The target is PhoU, an accessory protein of phosphate-specific transport, from Acidobacteriota. The binding site is a mostly helical surface where a hydrophobic patch lies between charged side chains.

Target sequence: MATPVKSVEGVEQDALLNYLTSMASAVEGAVNKSLDALLGQKDLEAIRLAGEVFRLEPRINEMETIIDDYAVRLLRGGSLPEEEVRLIVAALKITNDLERMGDLAVNIAERVISLTNMLKFEAPSELEPMGAAVRATVNKSLRALISRNVELAGEVLRSDDVVDSYRDQLTERLLTDMTQDPTRVDPNMQLVLAVRYLERIADHSTNIVEDIIFWVSGLNVRRGRGRTLADASRRVMENS

The starting minibinder, 69 residues long: MDEEDEKERFYYANSEYAEEDQEIRERLKSLEQSDDDDDETDEEFEELLEMYKKILKKFIREAEEEEEE

In silico complex, binder last:
Amino acid sequence: MATPVKSVEGVEQDALLNYLTSMASAVEGAVNKSLDALLGQKDLEAIRLAGEVFRLEPRINEMETIIDDYAVRLLRGGSLPEEEVRLIVAALKITNDLERMGDLAVNIAERVISLTNMLKFEAPSELEPMGAAVRATVNKSLRALISRNVELAGEVLRSDDVVDSYRDQLTERLLTDMTQDPTRVDPNMQLVLAVRYLERIADHSTNIVEDIIFWVSGLNVRRGRGRTLADASRRVMENS
Amino acid sequence: MDEEDEKERFYYANSEYAEEDQEIRERLKSLEQSDDDDDETDEEFEELLEMYKKILKKFIREAEEEEEE
């Protein structure tokens, strides 16, 4: 009787999933720390939080490399069932979006450092609920990833418009304030960039949940561009 | 926007820079509403925003010079 050989391949697939989970956790940590720094007082605590984000970046990049290497090793084995190939393809796509979210968290932390060098200012009140919406979207997408939960992934797709609405309101407010008060020009430039980066983080969370759906259910929704495909999927769900 | 916000925006909108301000705002909005999710779109947004800043700083500088006279 032949002994199954799947213990070695099972260890490598478990390692792939463990690294993906670890990377997702590091990225969520970076996003939350960048938001804490952005929403809090622009003092030494903001600088400390930004420093934590900067220290997470090389770890996130290392996790990406490790995941890429494991994916190549698994694919070299040949003879993989379709489900395992879908897992590996999804892991590579999700890793790309996670790395981009980490980069965007760094970009936000850099805006915060610039803000600490500026005179006192007040951010618009809509920034806090936008931050809460981004945290919720990121959390749901990563919980859906870890638990392989297609229904939770669907919830993320259905709520995609909230962050966009805050982005539109905040950008208009910030630009208008610059035209009315010269002291607002420099801080509001940083806040407009931060608001854009927050929306980009939410968009990457949407991409992740699309890849979870592909992984778990085998549905492959055609894409023209990343955001365009997400919009089409949302529209189909709303019209059904 | 209430009447006081319109008065403040009206002051800026009547400057020689009002048309450039509105044009750049419309371009920024178009980029934000784009479905493109790539570095090229981010670079274009950042360049437009920097252009917007330069226009405002030029306006501020010229207003300050007029006050000194």

Every structure and outcome here reflects how a prediction model sees the interface, and none comes from an experiment.

The binder's third helix lays F45, L49, Y52 and L56 across the target's L175, M178, M189, V192 and L193, while nearby acidic residues meet the target's R100, R196 and R200. Mutations always refer to the binder, and the residues they contact belong to the target. Each mutant is compared with the working design, the best one so far.

Q: R25, in the second helix, forms a salt bridge with E172 and hydrogen-bonds to T176 and the L175 backbone. Q33 grazes D168, and K53 pairs with D186. What do R25Q, Q33L and K53N do together?

A: Computed binding goes down. Q25 keeps only its contacts with L175, N53 hydrogen-bonds to D186, and L33 stays marginal. The lost charge pairing may be responsible, though the mutations are not tested separately.

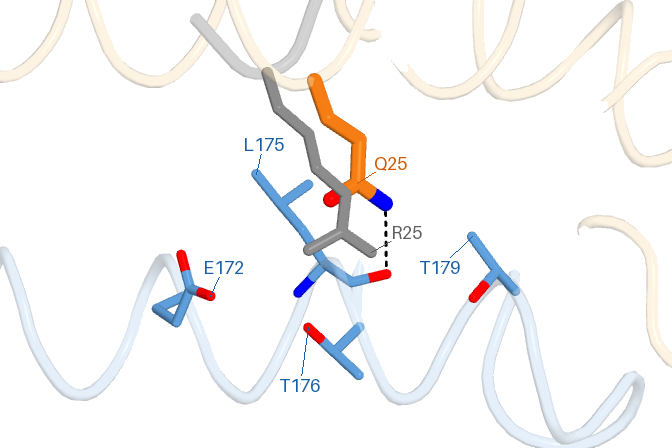
R25Q beside target E172, L175, T176 and T179, with the old side chain gray, the new one orange and target residues blue. These views use one predicted model apiece and draw its polar contacts as dashes; only those that persist from model to model count as bonds in the text.

Q: D42, in the third helix, forms salt bridges with R196 and R200. How does the neutral D42N compare?

A: Predicted affinity is about the same, so D42 stays. N42 hydrogen-bonds to R196, and the backbone of binder D35 picks up R200, which may compensate.

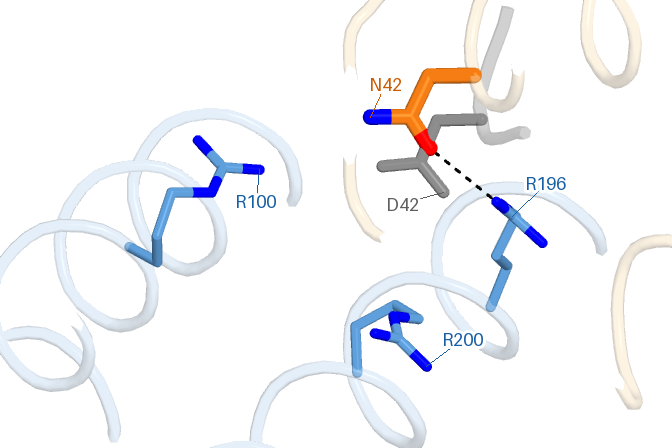
D42N with target R100, R196 and R200.

Q: L28, in the second helix, lies at the edge of L175. What follows from L28R?

A: The mutant is far less likely to bind, by the model, which cannot place it reliably. A long, charged side chain is probably hard to accommodate beside the hydrophobic patch.

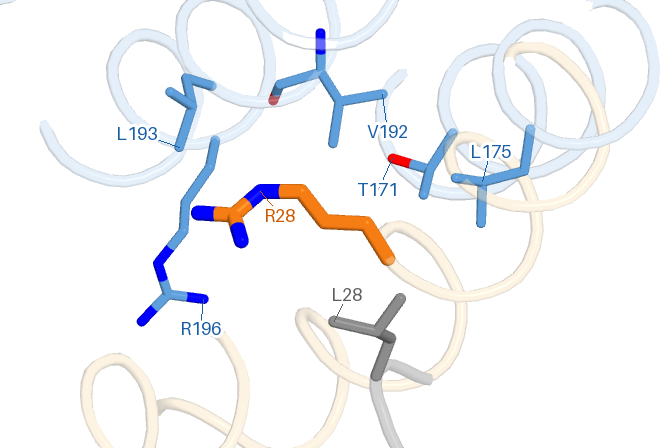
L28R, overlaid on the working design's pose, near target T171, L175, V192, L193 and R196.

Q: K53, in the third helix, rests on M189 as well as pairing with D186. What about K53H?

A: It is predicted to improve binding and enters the working design. H53 hydrogen-bonds to D186 and lies against both V185 and M189. The ring seems to suit this border between polar and nonpolar surface, and the salt bridge appears dispensable.

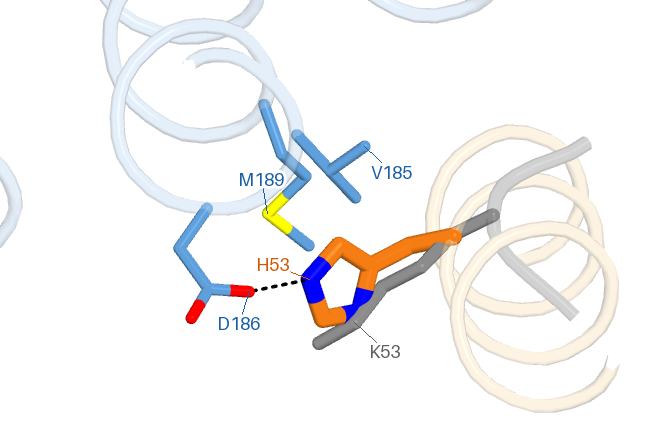
K53H with target V185, D186 and M189.

Q: Y52 sits against L175. What happens when Y52F removes its hydroxyl?

A: Computed binding hardly moves, and tyrosine remains. F52 touches L175 and M178, suggesting that the ring does most of the work here.

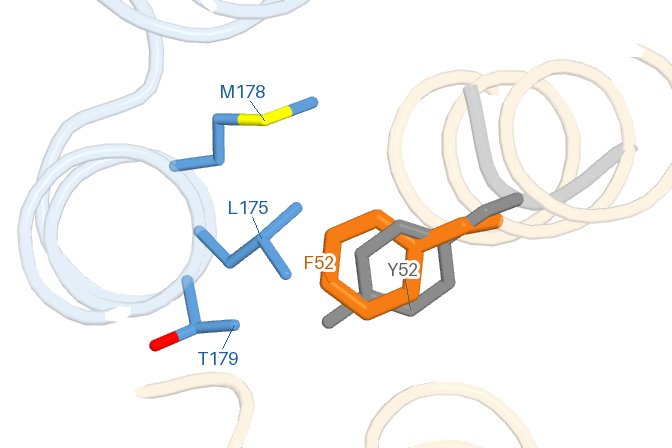
Y52F with target L175, M178 and T179.

Q: Along the third helix, D39 pairs with R100, F45 covers V192 and R196, and L49 nestles among M189, V192 and L193. How does a mutant with D39A, F45D and L49A fare?

A: Predicted affinity decreases sharply, and no dependable pose emerges. Stripping nonpolar bulk from the center while removing a charge pair is a plausible cause, but the blame cannot be divided.

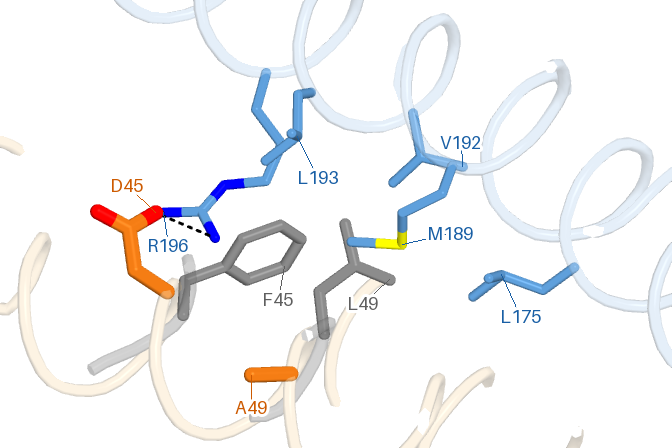
F45D and L49A with target L175, M189, V192, L193 and R196.

Q: E46 hydrogen-bonds to Y197, a helical turn from L49 and its hydrophobic neighbors. What comes of E46I with L49Y?

A: The pair is predicted to weaken binding greatly. I46 meets L193 and Y197 without the hydrogen bond, and Y49 spreads out to T171, L175 and R196. Meanwhile, binder L28 leaves L175, and E32 loses its hydrogen bonds. Tyrosine may be too bulky, nudging the second helix aside.

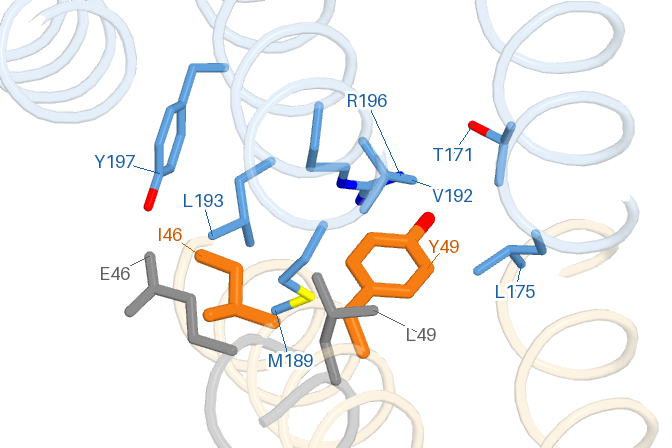
L49Y and E46I with target T171, L175, M189, V192, L193, R196 and Y197.

Q: In the second helix, L31 brushes R196, while E32 lies against R167 and T171, hydrogen-bonding to both, close to the like-charged D168. What is the effect of L31E and E32D?

A: Computed binding drops steeply, leaving no trustworthy pose. Aspartate may be too short to stand in for glutamate, or the new charge at 31 may disturb the helix's packing.

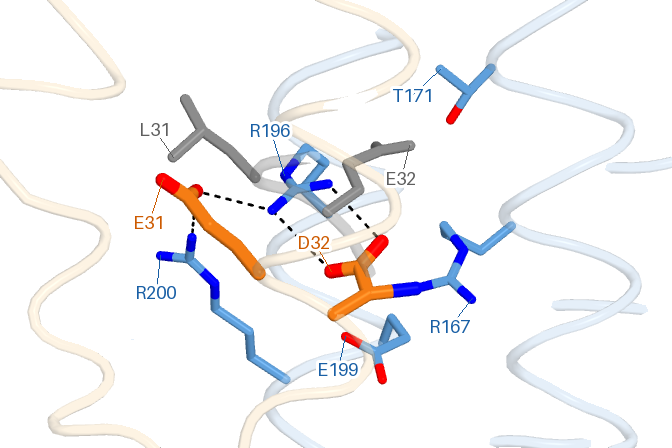
E32D and L31E with target R167, T171, R196, E199 and R200.

Q: E32 touches R167 and T171, L49 fills the central patch, and I60 rests on P182 and V185. What if E32R, L49E and I60L are combined?

A: By the model, this mutant is much less likely to bind, and its placement is uncertain. Burying glutamate at 49 would be costly, and arginine at 32 could repel R167. Nothing can be concluded about I60L alone.

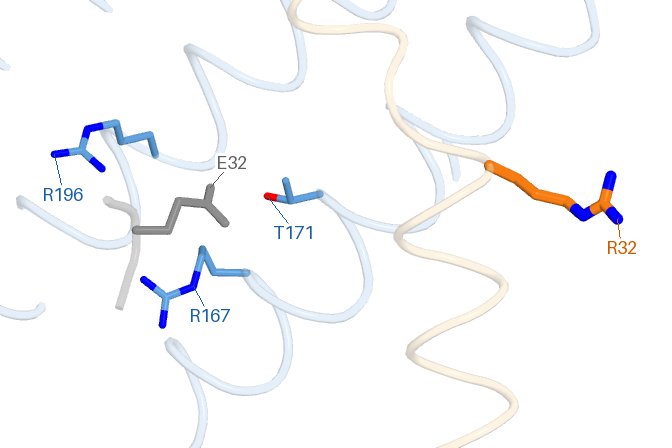
E32R, overlaid on the working design's pose, near target R167, T171 and R196.

Q: D37, in a loop, forms a salt bridge with R200. In the third helix, E50 leans on M189, and L56 on M178 and V185. Where do D37Q, E50F and L56A lead?

A: Predicted affinity increases, and all three carry forward. Q37 hydrogen-bonds to R196 and lies along R200, F50 gives M189 a nonpolar partner, and A56 still reaches M178. Binder Y52 and H53 now touch M178 too, and Y52 hydrogen-bonds to the L175 backbone. The smaller alanine may let the helix settle closer, though no single mutation can be credited.

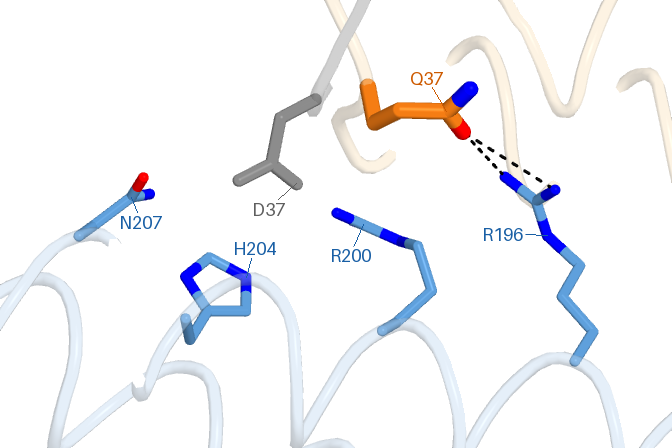
D37Q with target R196, R200, H204 and N207.

Q: Farther along the third helix, A56 contacts M178, K57 contacts V185, and F59 skims T179. What do A56V, K57R and F59I bring?

A: The model sees no real change in binding, and the working design stands. V56 adds T179 and V185, and R57 pairs with D186, but I59 has no lasting contact and binder Y52 slips off T179. Gains and losses may cancel.

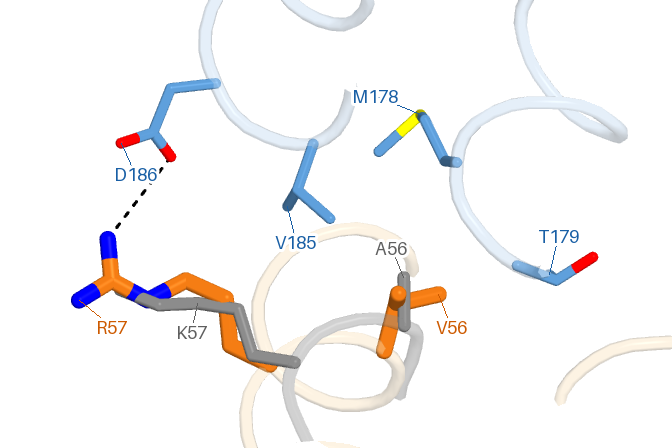
A56V and K57R with target M178, T179, V185 and D186.

Q: F45 still covers V192 and R196, and L49 still meets M189, V192 and L193. What results from F45Y with L49M?

A: These mutations are predicted to strengthen binding, and both join the working design. Y45 rests on R196, while M49 keeps leucine's partners and adds L175 and M178. Flexible, nonpolar methionine may fill a space that alanine, glutamate and tyrosine suit poorly, although every change at 49 comes with other mutations.

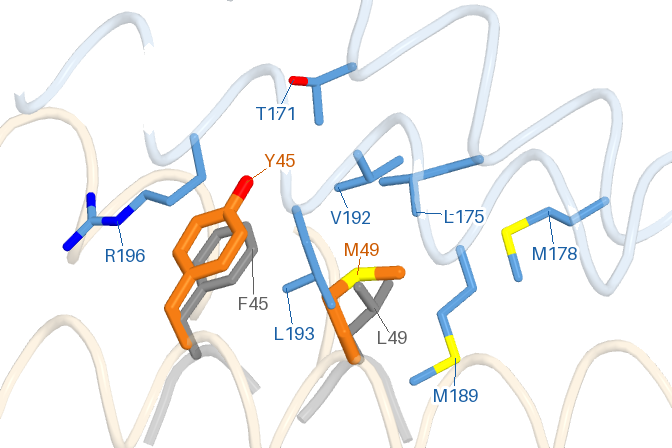
L49M and F45Y with target T171, L175, M178, M189, V192, L193 and R196.

Q: D35, in the loop, has no persistent contact with the target. What does D35P do?

A: Computed binding stays level, and aspartate is kept. Proline is equally out of touch with the target, and the loop apparently tolerates its rigidity.

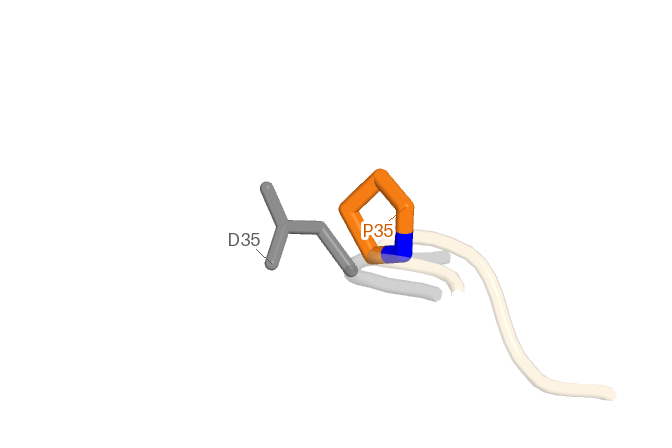
D35P, with no target residue near enough to draw.

Q: E32 now forms a salt bridge with R167, still near D168. S34 sits in the loop without a stable partner, and T41 just reaches R196. How do E32M, S34G and T41S turn out?

A: They are predicted to impair binding and are set aside. M32 lies against R167 and T171 and keeps a backbone hydrogen bond to R167, S41 hydrogen-bonds to R196, and G34 stays clear. Binder F59 and I60 also lose contacts. The missing salt bridge or a looser loop could explain the decline.

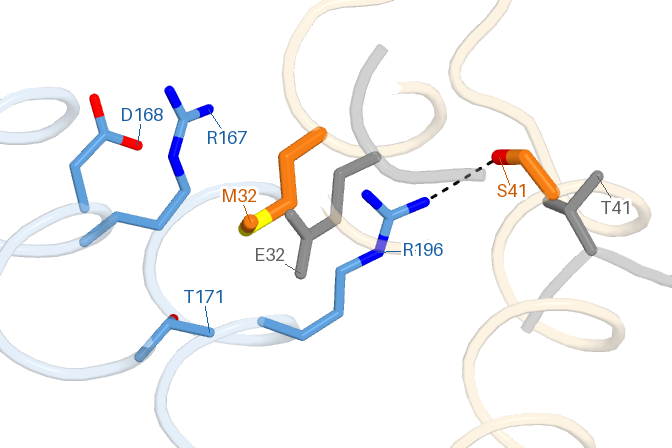
E32M and T41S with target R167, D168, T171 and R196.

Q: L31 remains on the fringe of R196. What about the smaller L31V?

A: Predicted affinity is essentially unchanged, so leucine stays. V31 is just as peripheral, and either nonpolar side chain seems to serve.

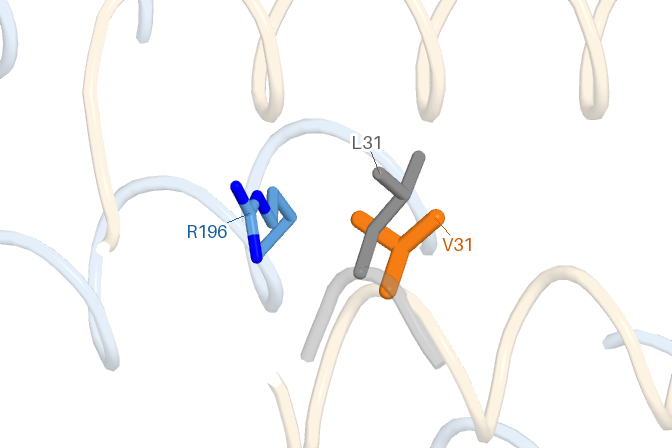
L31V beside target R196.

The best design overall carries D37Q, F45Y, L49M, E50F, K53H and L56A. It is far more likely to bind than the starting design, by the model, and its interface is predicted with confidence.

Final sequence: MDEEDEKERFYYANSEYAEEDQEIRERLKSLEQSDDQDDETDEEYEELMFMYHKIAKKFIREAEEEEEE

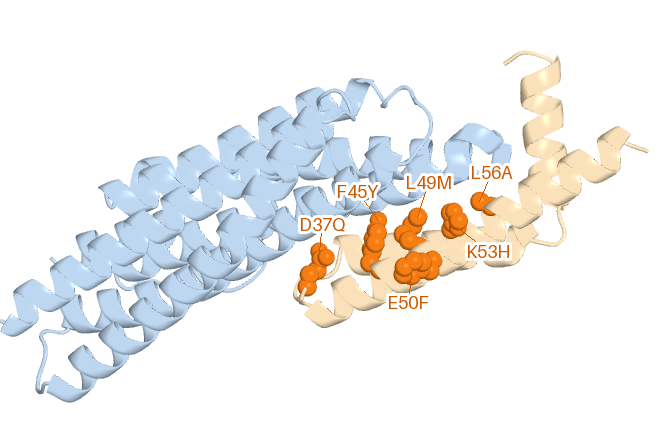
The final complex, with the target pale blue, the binder pale orange and the side chains that differ from the start as orange spheres.

For this target, the predictions favor a helix with a nonpolar center. That means methionine at binder position 49, reaching the target's L175, M178, M189, V192 and L193, with aromatic rings at 45, 50 and 52. A small residue suffices at 56, and I60 covers the area around the target's P182. The clearest single lesson is histidine at 53, which combines nonpolar contact with a hydrogen bond to the target's D186.

Around the rim, the favored design keeps R25 opposite the target's E172, E32 opposite R167, D39 opposite R100 and E46 opposite Y197. Neutral polar side chains can serve at 37 and 42, facing the target's arginines, and positions 31 and 35 allow some freedom.

The predictions argue against arginine at 28. Less certainly, because the mutations come in groups, they also disfavor aspartate at 45, a tiny, charged or bulky aromatic residue at 49, and replacing glutamate at 32.